Interviewer: The target is the immunity protein Imm1, with this sequence: MAFTVMYHPDEAPAEVTTVAELDALLDRVTADAIEEDVPTYAEIVTADRQHILQIGLGQPDYSSLIYCDKPADILETSKGTVPMPDDSGFDYGGTWTDAPIDSAIPIPTARQAARTFLSSGGDRPTNLKWQKPEYGQPNQLAPNDLA

The starting minibinder has this sequence: MRTLYEDLLEIFRKYGSDVPRELRGAFQEVRILVFASGGEEELVIEALKKFIKKLPEFFEAILKKVSPEVRERLEKVREEVR

Folding the sequences together gives this model.
Amino acid sequence: MAFTVMYHPDEAPAEVTTVAELDALLDRVTADAIEEDVPTYAEIVTADRQHILQIGLGQPDYSSLIYCDKPADILETSKGTVPMPDDSGFDYGGTWTDAPIDSAIPIPTARQAARTFLSSGGDRPTNLKWQKPEYGQPNQLAPNDLA
Amino acid sequence: MRTLYEDLLEIFRKYGSDVPRELRGAFQEVRILVFASGGEEELVIEALKKFIKKLPEFFEAILKKVSPEVRERLEKVREEVR
Repeated sequence: MAFTVMYHPDEAPAEVTTVAELDALLDRVTADAIEEDVPTYAEIVTADRQHILQIGLGQPDYSSLIYCDKPADILETSKGTVPMPDDSGFDYGGTWTDAPIDSAIPIPTARQAARTFLSSGGDRPTNLKWQKPEYGQPNQLAPNDLA
Repeated sequence: MRTLYEDLLEIFRKYGSDVPRELRGAFQEVRILVFASGGEEELVIEALKKFIKKLPEFFEAILKKVSPEVRERLEKVREEVR
């Protein structure tokens, strides 16, 4: 069954079925992110759309992952093992998105997790530790910029 | 005619940076679920219900900013959450 990879919601999703296809696609997304100087989240989705791995691509020294298992109501992030810059994050659908606190892992670790996610049919990768996502302190901007 | 899926993607693009930092985790979960739906209407509605439940104040602020047609589609789902 083909997995779907989404990194620009305005573009048609890419389909991949093999590790080689996944690696080639993630290499291309990474190269584009570096060229544009816009690190980018890609989202890898099982055919039944019940398991999702989000992978950060294009930062020079780290990646960050989110794993979602819809039936189990699980949403987790990578447990960090490398430093994170103060403004850590990735573009997601045209919006800069902070990575969770303490979630940065080595890029090769993240890429191996993506391969494992595909080859297992959507299981949570076991080559890293996982944690509940937390984000930075509330930003006390001008009142209610949402209004 | 736009779909609810396309409405939500546009909303995320236009207003996603306005999400308060403490709500970014919940917002990220909603975005992941919407994108993963692939536009399947039942899955989009399920994700939108989670949006309404987890970020109700942000959702209400968005209702004031969107077009009447988009607002009507969003409000129809909101009524189902009750």

Designer: All the structures and outcomes we discuss come from computation rather than measurement.

Interviewer: How does the binder replacement E46R affect binding strength?

Designer: Predicted binding strength decreases. In the binder's third helix, E46 forms a salt bridge with target K70. Arginine reverses the charge and finds no lasting partner, and binder F35 also loses its contact with target P9. Losing the charge pair is the likely cost. The starting design remains the template, meaning the best design so far, on which the next mutant is built.

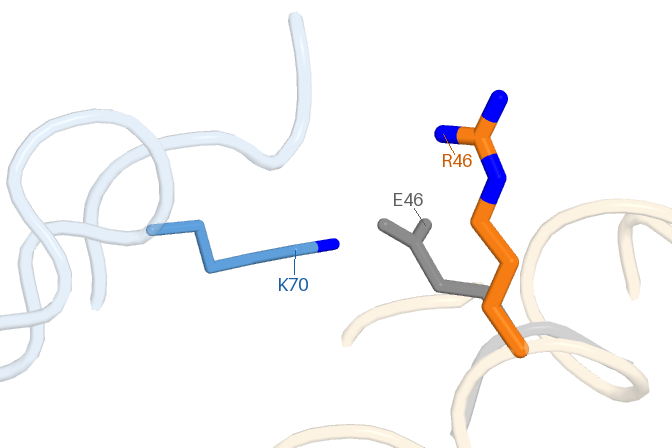
Binder replacement E46R beside target K70, with the old side chain in gray, the new one in orange and the target in blue. The close-ups each come from a single predicted structure, whose polar contacts are dashed; only those that persist from model to model count as bonds in the text.

Interviewer: Does G25A leave binding better or worse than the template's?

Designer: Better, by prediction. G25, in the binder's second helix, only grazes target Y135, whereas alanine's methyl group rests against it. Alanine also favors a helix more than glycine does, so packing and a steadier backbone may both contribute. This mutant becomes the template.

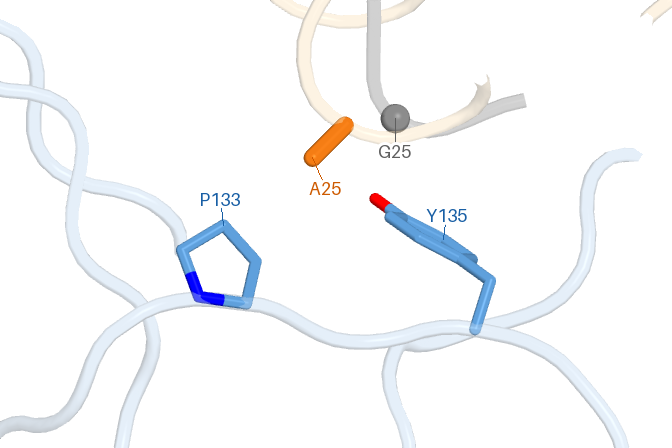
Binder replacement G25A with target P133 and Y135.

Interviewer: What is the verdict on R21M/R31Q: tighter, looser or the same?

Designer: Looser in the model, so neither is kept. Both positions are in the binder's second helix. Methionine at 21 lies against target Y135 and G136, as arginine does. Glutamine at 31 still meets target Y92 but lacks arginine's hydrogen bond to target T97, and binder Q28 loses its packing with target Y92. The shorter reach at 31 is a plausible cause, though the replacements are not tested separately.

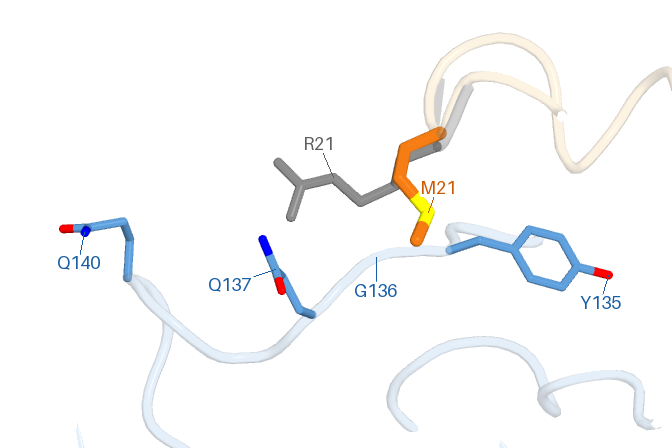
Binder replacement R21M with target Y135, G136, Q137 and Q140.

Interviewer: Does R21A/S37T make the binder less effective?

Designer: Yes, it is predicted to bind less effectively. Alanine at 21 is left skimming target Y135, G136 and Q137, giving up the close fit of the long arginine. At the other end of the second helix, binder S37 has only a glancing contact with target R49, while T37 makes a backbone hydrogen bond to it. The lost packing may outweigh that bond, or the branched threonine may suit the helix poorly. The template stays.

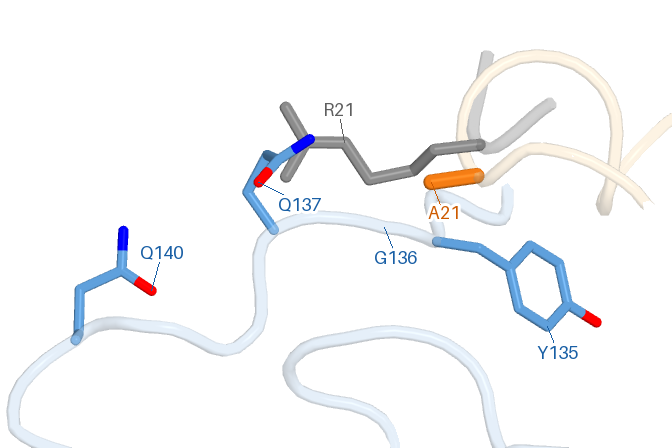
Binder replacement R21A near target Y135, G136, Q137 and Q140.

Interviewer: Would you label Q28M/L33E beneficial, detrimental or neutral?

Designer: Beneficial for predicted binding. In the second helix, binder Q28 hydrogen-bonds to target Q54 and leans on target Y92. Methionine gives up the bond but fits against both I66 and Y92 of the target, a surface suited to a flexible, nonpolar side chain. Glutamate at 33 lies along target K70 as leucine does, bringing an opposite charge, though no salt bridge appears. Binder R31 also gains a hydrogen bond to the backbone of target Y92. Either replacement could account for the gain, and both enter the template.

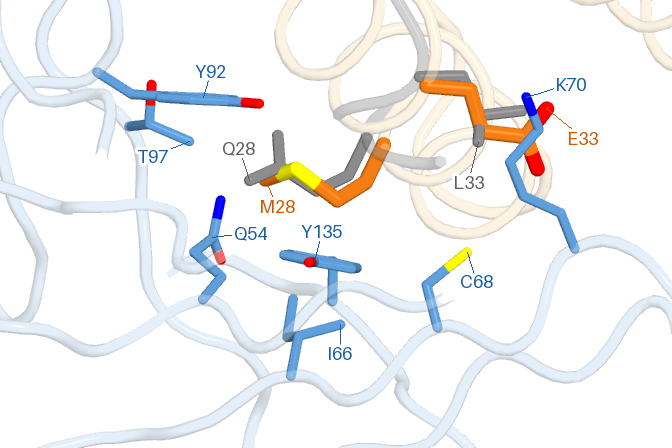
Binder replacements Q28M/L33E among target residues including Q54, I66, K70 and Y92.

Interviewer: What impact does Y5F have?

Designer: Computed binding strength is essentially unaffected. Y5, in the binder's first helix, just brushes target M6. Phenylalanine, lacking the hydroxyl, keeps no consistent contact, and binder I32 comes away from target Q54. Position 5 seems too peripheral for that hydroxyl to matter much. The template keeps tyrosine.

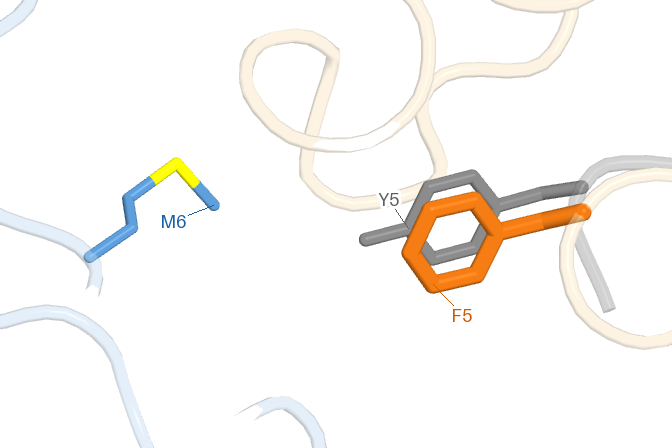
Binder replacement Y5F with target M6.

Interviewer: Is binding better or worse with M28I?

Designer: Worse, the prediction says. Isoleucine touches target Y135 instead of the I66 and Y92 that methionine reaches. Its neighbors suffer too: binder R31 loses its hydrogen bond to the backbone of target Y92, binder I32 leaves target E43, and binder F35 leaves target M6. Being nonpolar is apparently not enough. Glutamine and methionine both reach target Y92, which suggests that a longer side chain without a branch near the backbone fits here. Methionine stays.

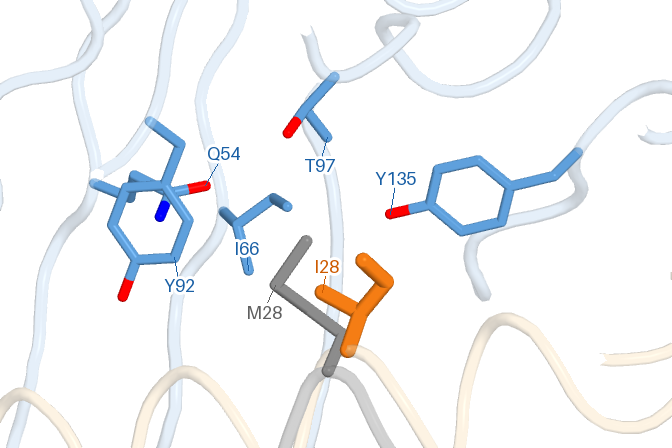
Binder replacement M28I with target Q54, I66, Y92, T97 and Y135.

Interviewer: Tighter, looser or the same for R13K?

Designer: About the same, as modelled. R13, in the binder's first helix, hydrogen-bonds to the backbone of target G93. Lysine keeps the positive charge but only skirts target G94 and T95, so that bond appears to add little. The template is unchanged.

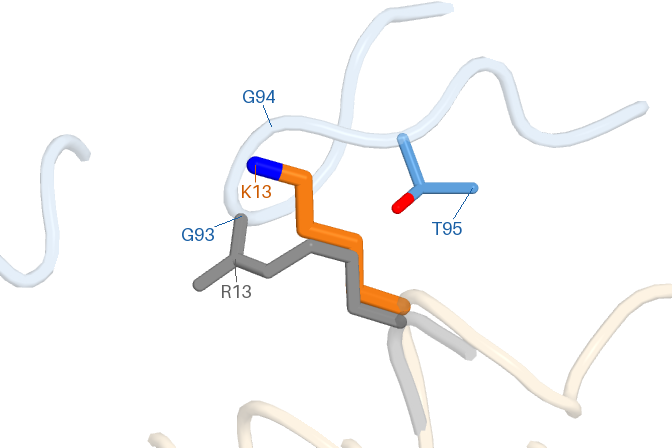
Binder replacement R13K beside target G93, G94 and T95.

Interviewer: Does R24E/R31M render the binder less effective?

Designer: Yes, weaker binding is expected, and the pair is dropped. Glutamate at 24, in the second helix, reverses the charge yet still rests on target Y135. Methionine at 31 keeps the packing with target Y92 and the bond made by its own backbone. It cannot supply arginine's side-chain hydrogen bonds to target T97 and the Y92 backbone. This echoes the mutant containing R31Q and suggests those bonds matter, although the charge reversal may share the blame.

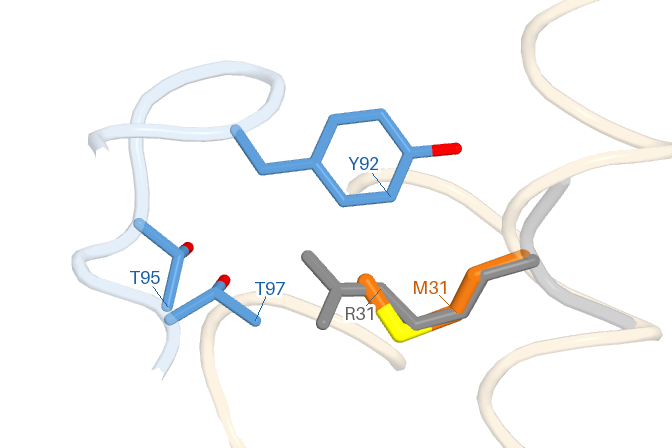
Binder replacement R31M with target Y92, T95 and T97.

Interviewer: Which label fits G38Q/L43Q: beneficial, detrimental or neutral?

Designer: Neutral, by prediction. G38, in a binder loop, hardly reaches the target. Glutamine there hydrogen-bonds to target T4 and R49 and lies against target M6, P13 and R49. At 43, in the third helix, glutamine meets target R49 as leucine does. Meanwhile, a backbone hydrogen bond to that arginine shifts from binder A36 to S37. The contacts do not explain why these additions bring no gain. Neither replacement is carried forward.

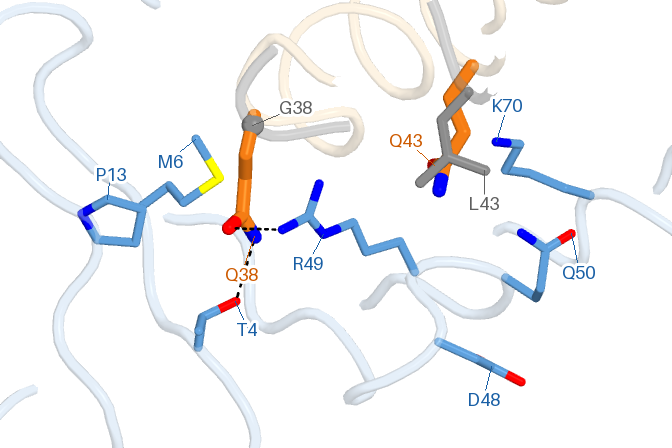
Binder replacements G38Q/L43Q among target residues including T4, M6, P13 and R49.

Interviewer: What does L43K do to binding strength?

Designer: Predicted strength decreases. Lysine still lies against target R49, and binder R24 even picks up target P138, so no lost contact accounts for it. A positive charge beside the target's arginine may be unfavorable, which would fit the tolerance of uncharged glutamine in the previous mutant. Leucine stays.

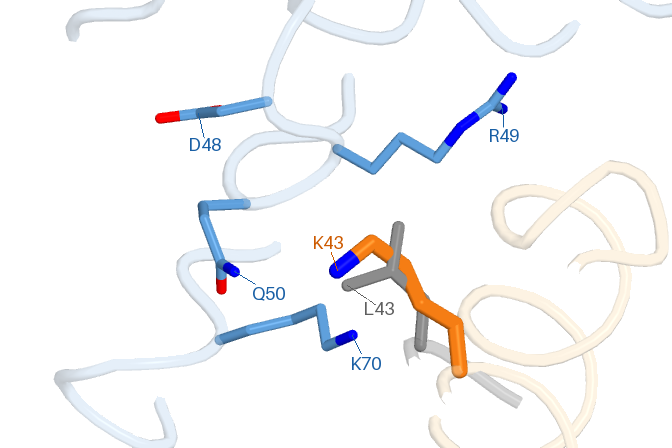
Binder replacement L43K with target D48, R49, Q50 and K70.

Interviewer: Does R21K/A36E bind better or worse than the template?

Designer: Far worse in the prediction, so the template holds. Binder A36, late in the second helix, nestles against target V45 and I52 while its backbone hydrogen-bonds to target E43 and R49. Glutamate keeps the packing and forms a salt bridge with target K70, but loses those backbone bonds and brings its negative charge close to target E43. Lysine at 21 keeps target G136 but loses Y135.

The surrounding contacts rearrange as well. Binder I32 separates from target E43 and I66, binder E33 trades packing for a salt bridge with target K70, and binder R24 and M28 gain target P138 and L75, respectively. Crowding and repulsion at 36 are a reasonable explanation, though R21K may contribute.

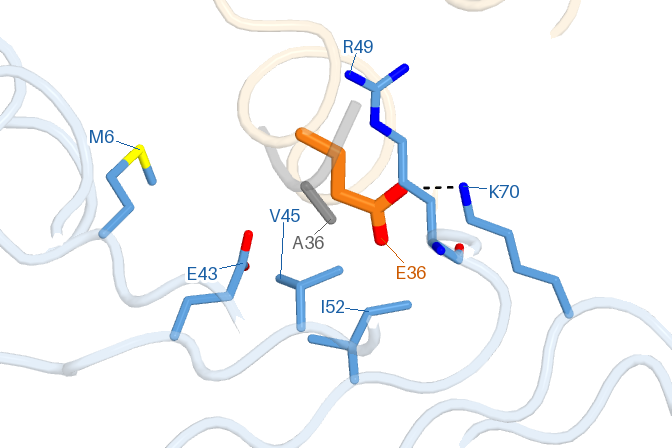
Binder replacement A36E with target M6, E43, V45, R49, I52 and K70.

Interviewer: Is the binder less effective with R21I/E33Y?

Designer: No, it is modelled as about equally effective. Isoleucine at 21 preserves the contact with target Y135 and G136, and tyrosine at 33 covers target C68 as well as K70. Binder F35 gains target G93 but loses M6, while binder I32 loses target E43 and Q54. Gains and losses may cancel, and neither original charge looks indispensable in this combination. The template remains as it is.

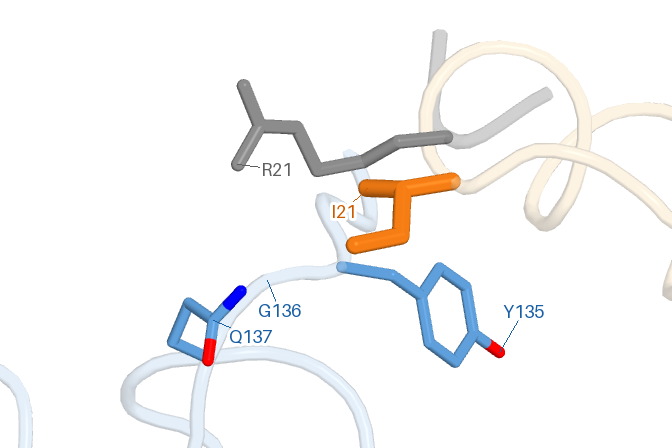
Binder replacement R21I with target Y135, G136 and Q137.

Interviewer: And the verdict on I32P/A36D: tighter, looser or the same?

Designer: Far looser, as computed. In the template, binder I32 sits in the second helix among target E43, I52, Q54 and I66, with a backbone hydrogen bond to target Y92. Binder A36 fits against target V45 and I52 one turn along. The mutant cannot be placed reliably on the target, so its contacts are unknown. Proline may distort the helix, and aspartate may be repelled by target E43, but their effects cannot be separated. Neither is kept.

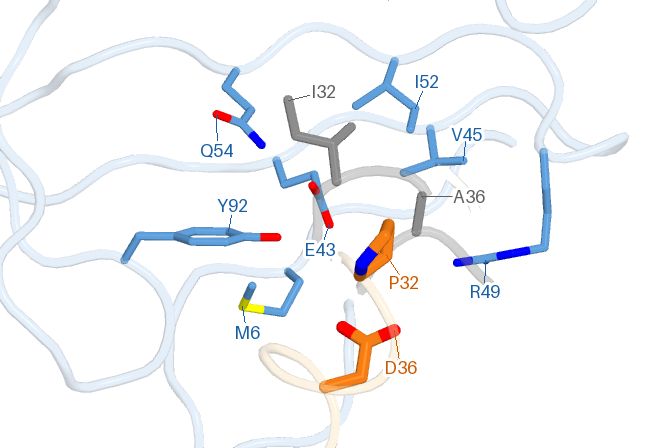
Binder replacements I32P/A36D with target residues including E43, V45, I52, Q54 and Y92.

Interviewer: How does E29A/E40K affect binding strength?

Designer: Predicted strength is about unchanged. Binder E29, in the second helix, touches target L75 but sits near the similarly charged target D73. Alanine keeps the contact and removes the charge. In the binder's loop, E40 scarcely meets target R49, whereas lysine presses against it, putting positive charges together. Binder I32 also loses target Q54. Relief of one repulsion may be offset by another, and the template stays.

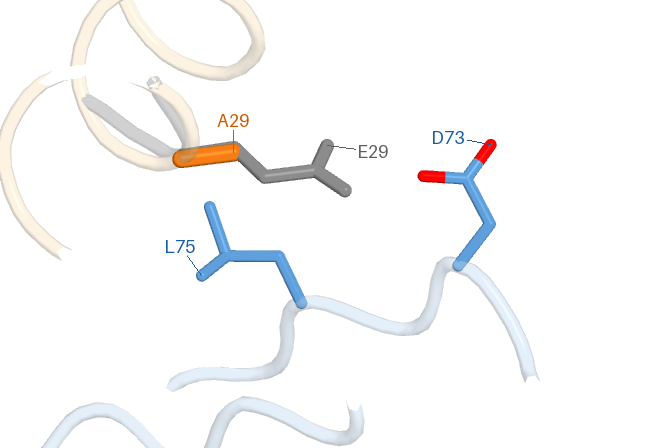
Binder replacement E29A beside target D73 and L75.

Interviewer: Does R21P/R31P leave binding better or worse?

Designer: Far worse, according to the prediction. Proline at 21 contacts target G136 and Q137 but not Y135. Proline at 31 retains packing and a backbone bond with target Y92, but arginine's side-chain hydrogen bonds disappear. Binder M28 gains target Y135, binder I32 loses target E43 and Q54, and the salt bridge between binder K50 and target D73 breaks. Proline lacks the amide hydrogen that a helix relies on, so distortion of the second helix probably compounds the lost bonds. This pair is also dropped.

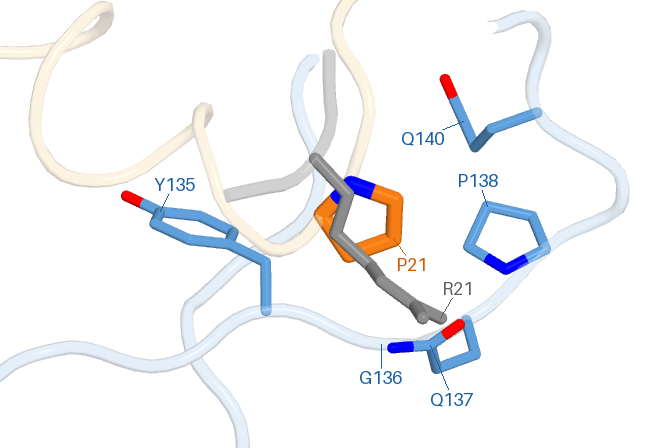
Binder replacement R21P with target Y135, G136, Q137, P138 and Q140.

Interviewer: Which design is best overall?

Designer: The template carrying G25A/Q28M/L33E, which is predicted to bind far better than the starting design and has a confidently modelled interface. Its sequence is: MRTLYEDLLEIFRKYGSDVPRELRAAFMEVRIEVFASGGEEELVIEALKKFIKKLPEFFEAILKKVSPEVRERLEKVREEVR

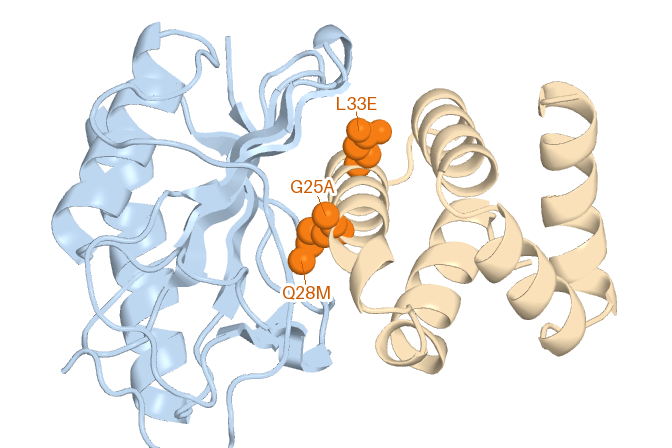
The whole final complex, with the target in pale blue, the binder in pale orange and the side chains from G25A/Q28M/L33E as orange spheres.

Interviewer: What does this target want from a binder?

Designer: The predictions favor an intact second helix carrying most of the interface. They favor alanine at 25 against target P133 and Y135, and a long, flexible, nonpolar side chain at 28 reaching target I66 and Y92. Binder I32, F35 and a small A36 cover the adjoining target strands, while binder R31 supplies hydrogen bonds to target Y92 and T97. Position 21 seems to need contact with target Y135 and G136 more than a charge, and position 33 accommodates glutamate or tyrosine beside target K70. Several of these preferences rest on paired replacements, so they remain inferences.

In the third helix, the favored design pairs binder E46 with target K70, and binder K50 and K54 with target D73, while an uncharged residue at 43 lies against target R49. The predictions argue against positive charge at binder positions 43 or 46, isoleucine at 28, giving up arginine at 31, acidic side chains at 36, and proline within the second helix.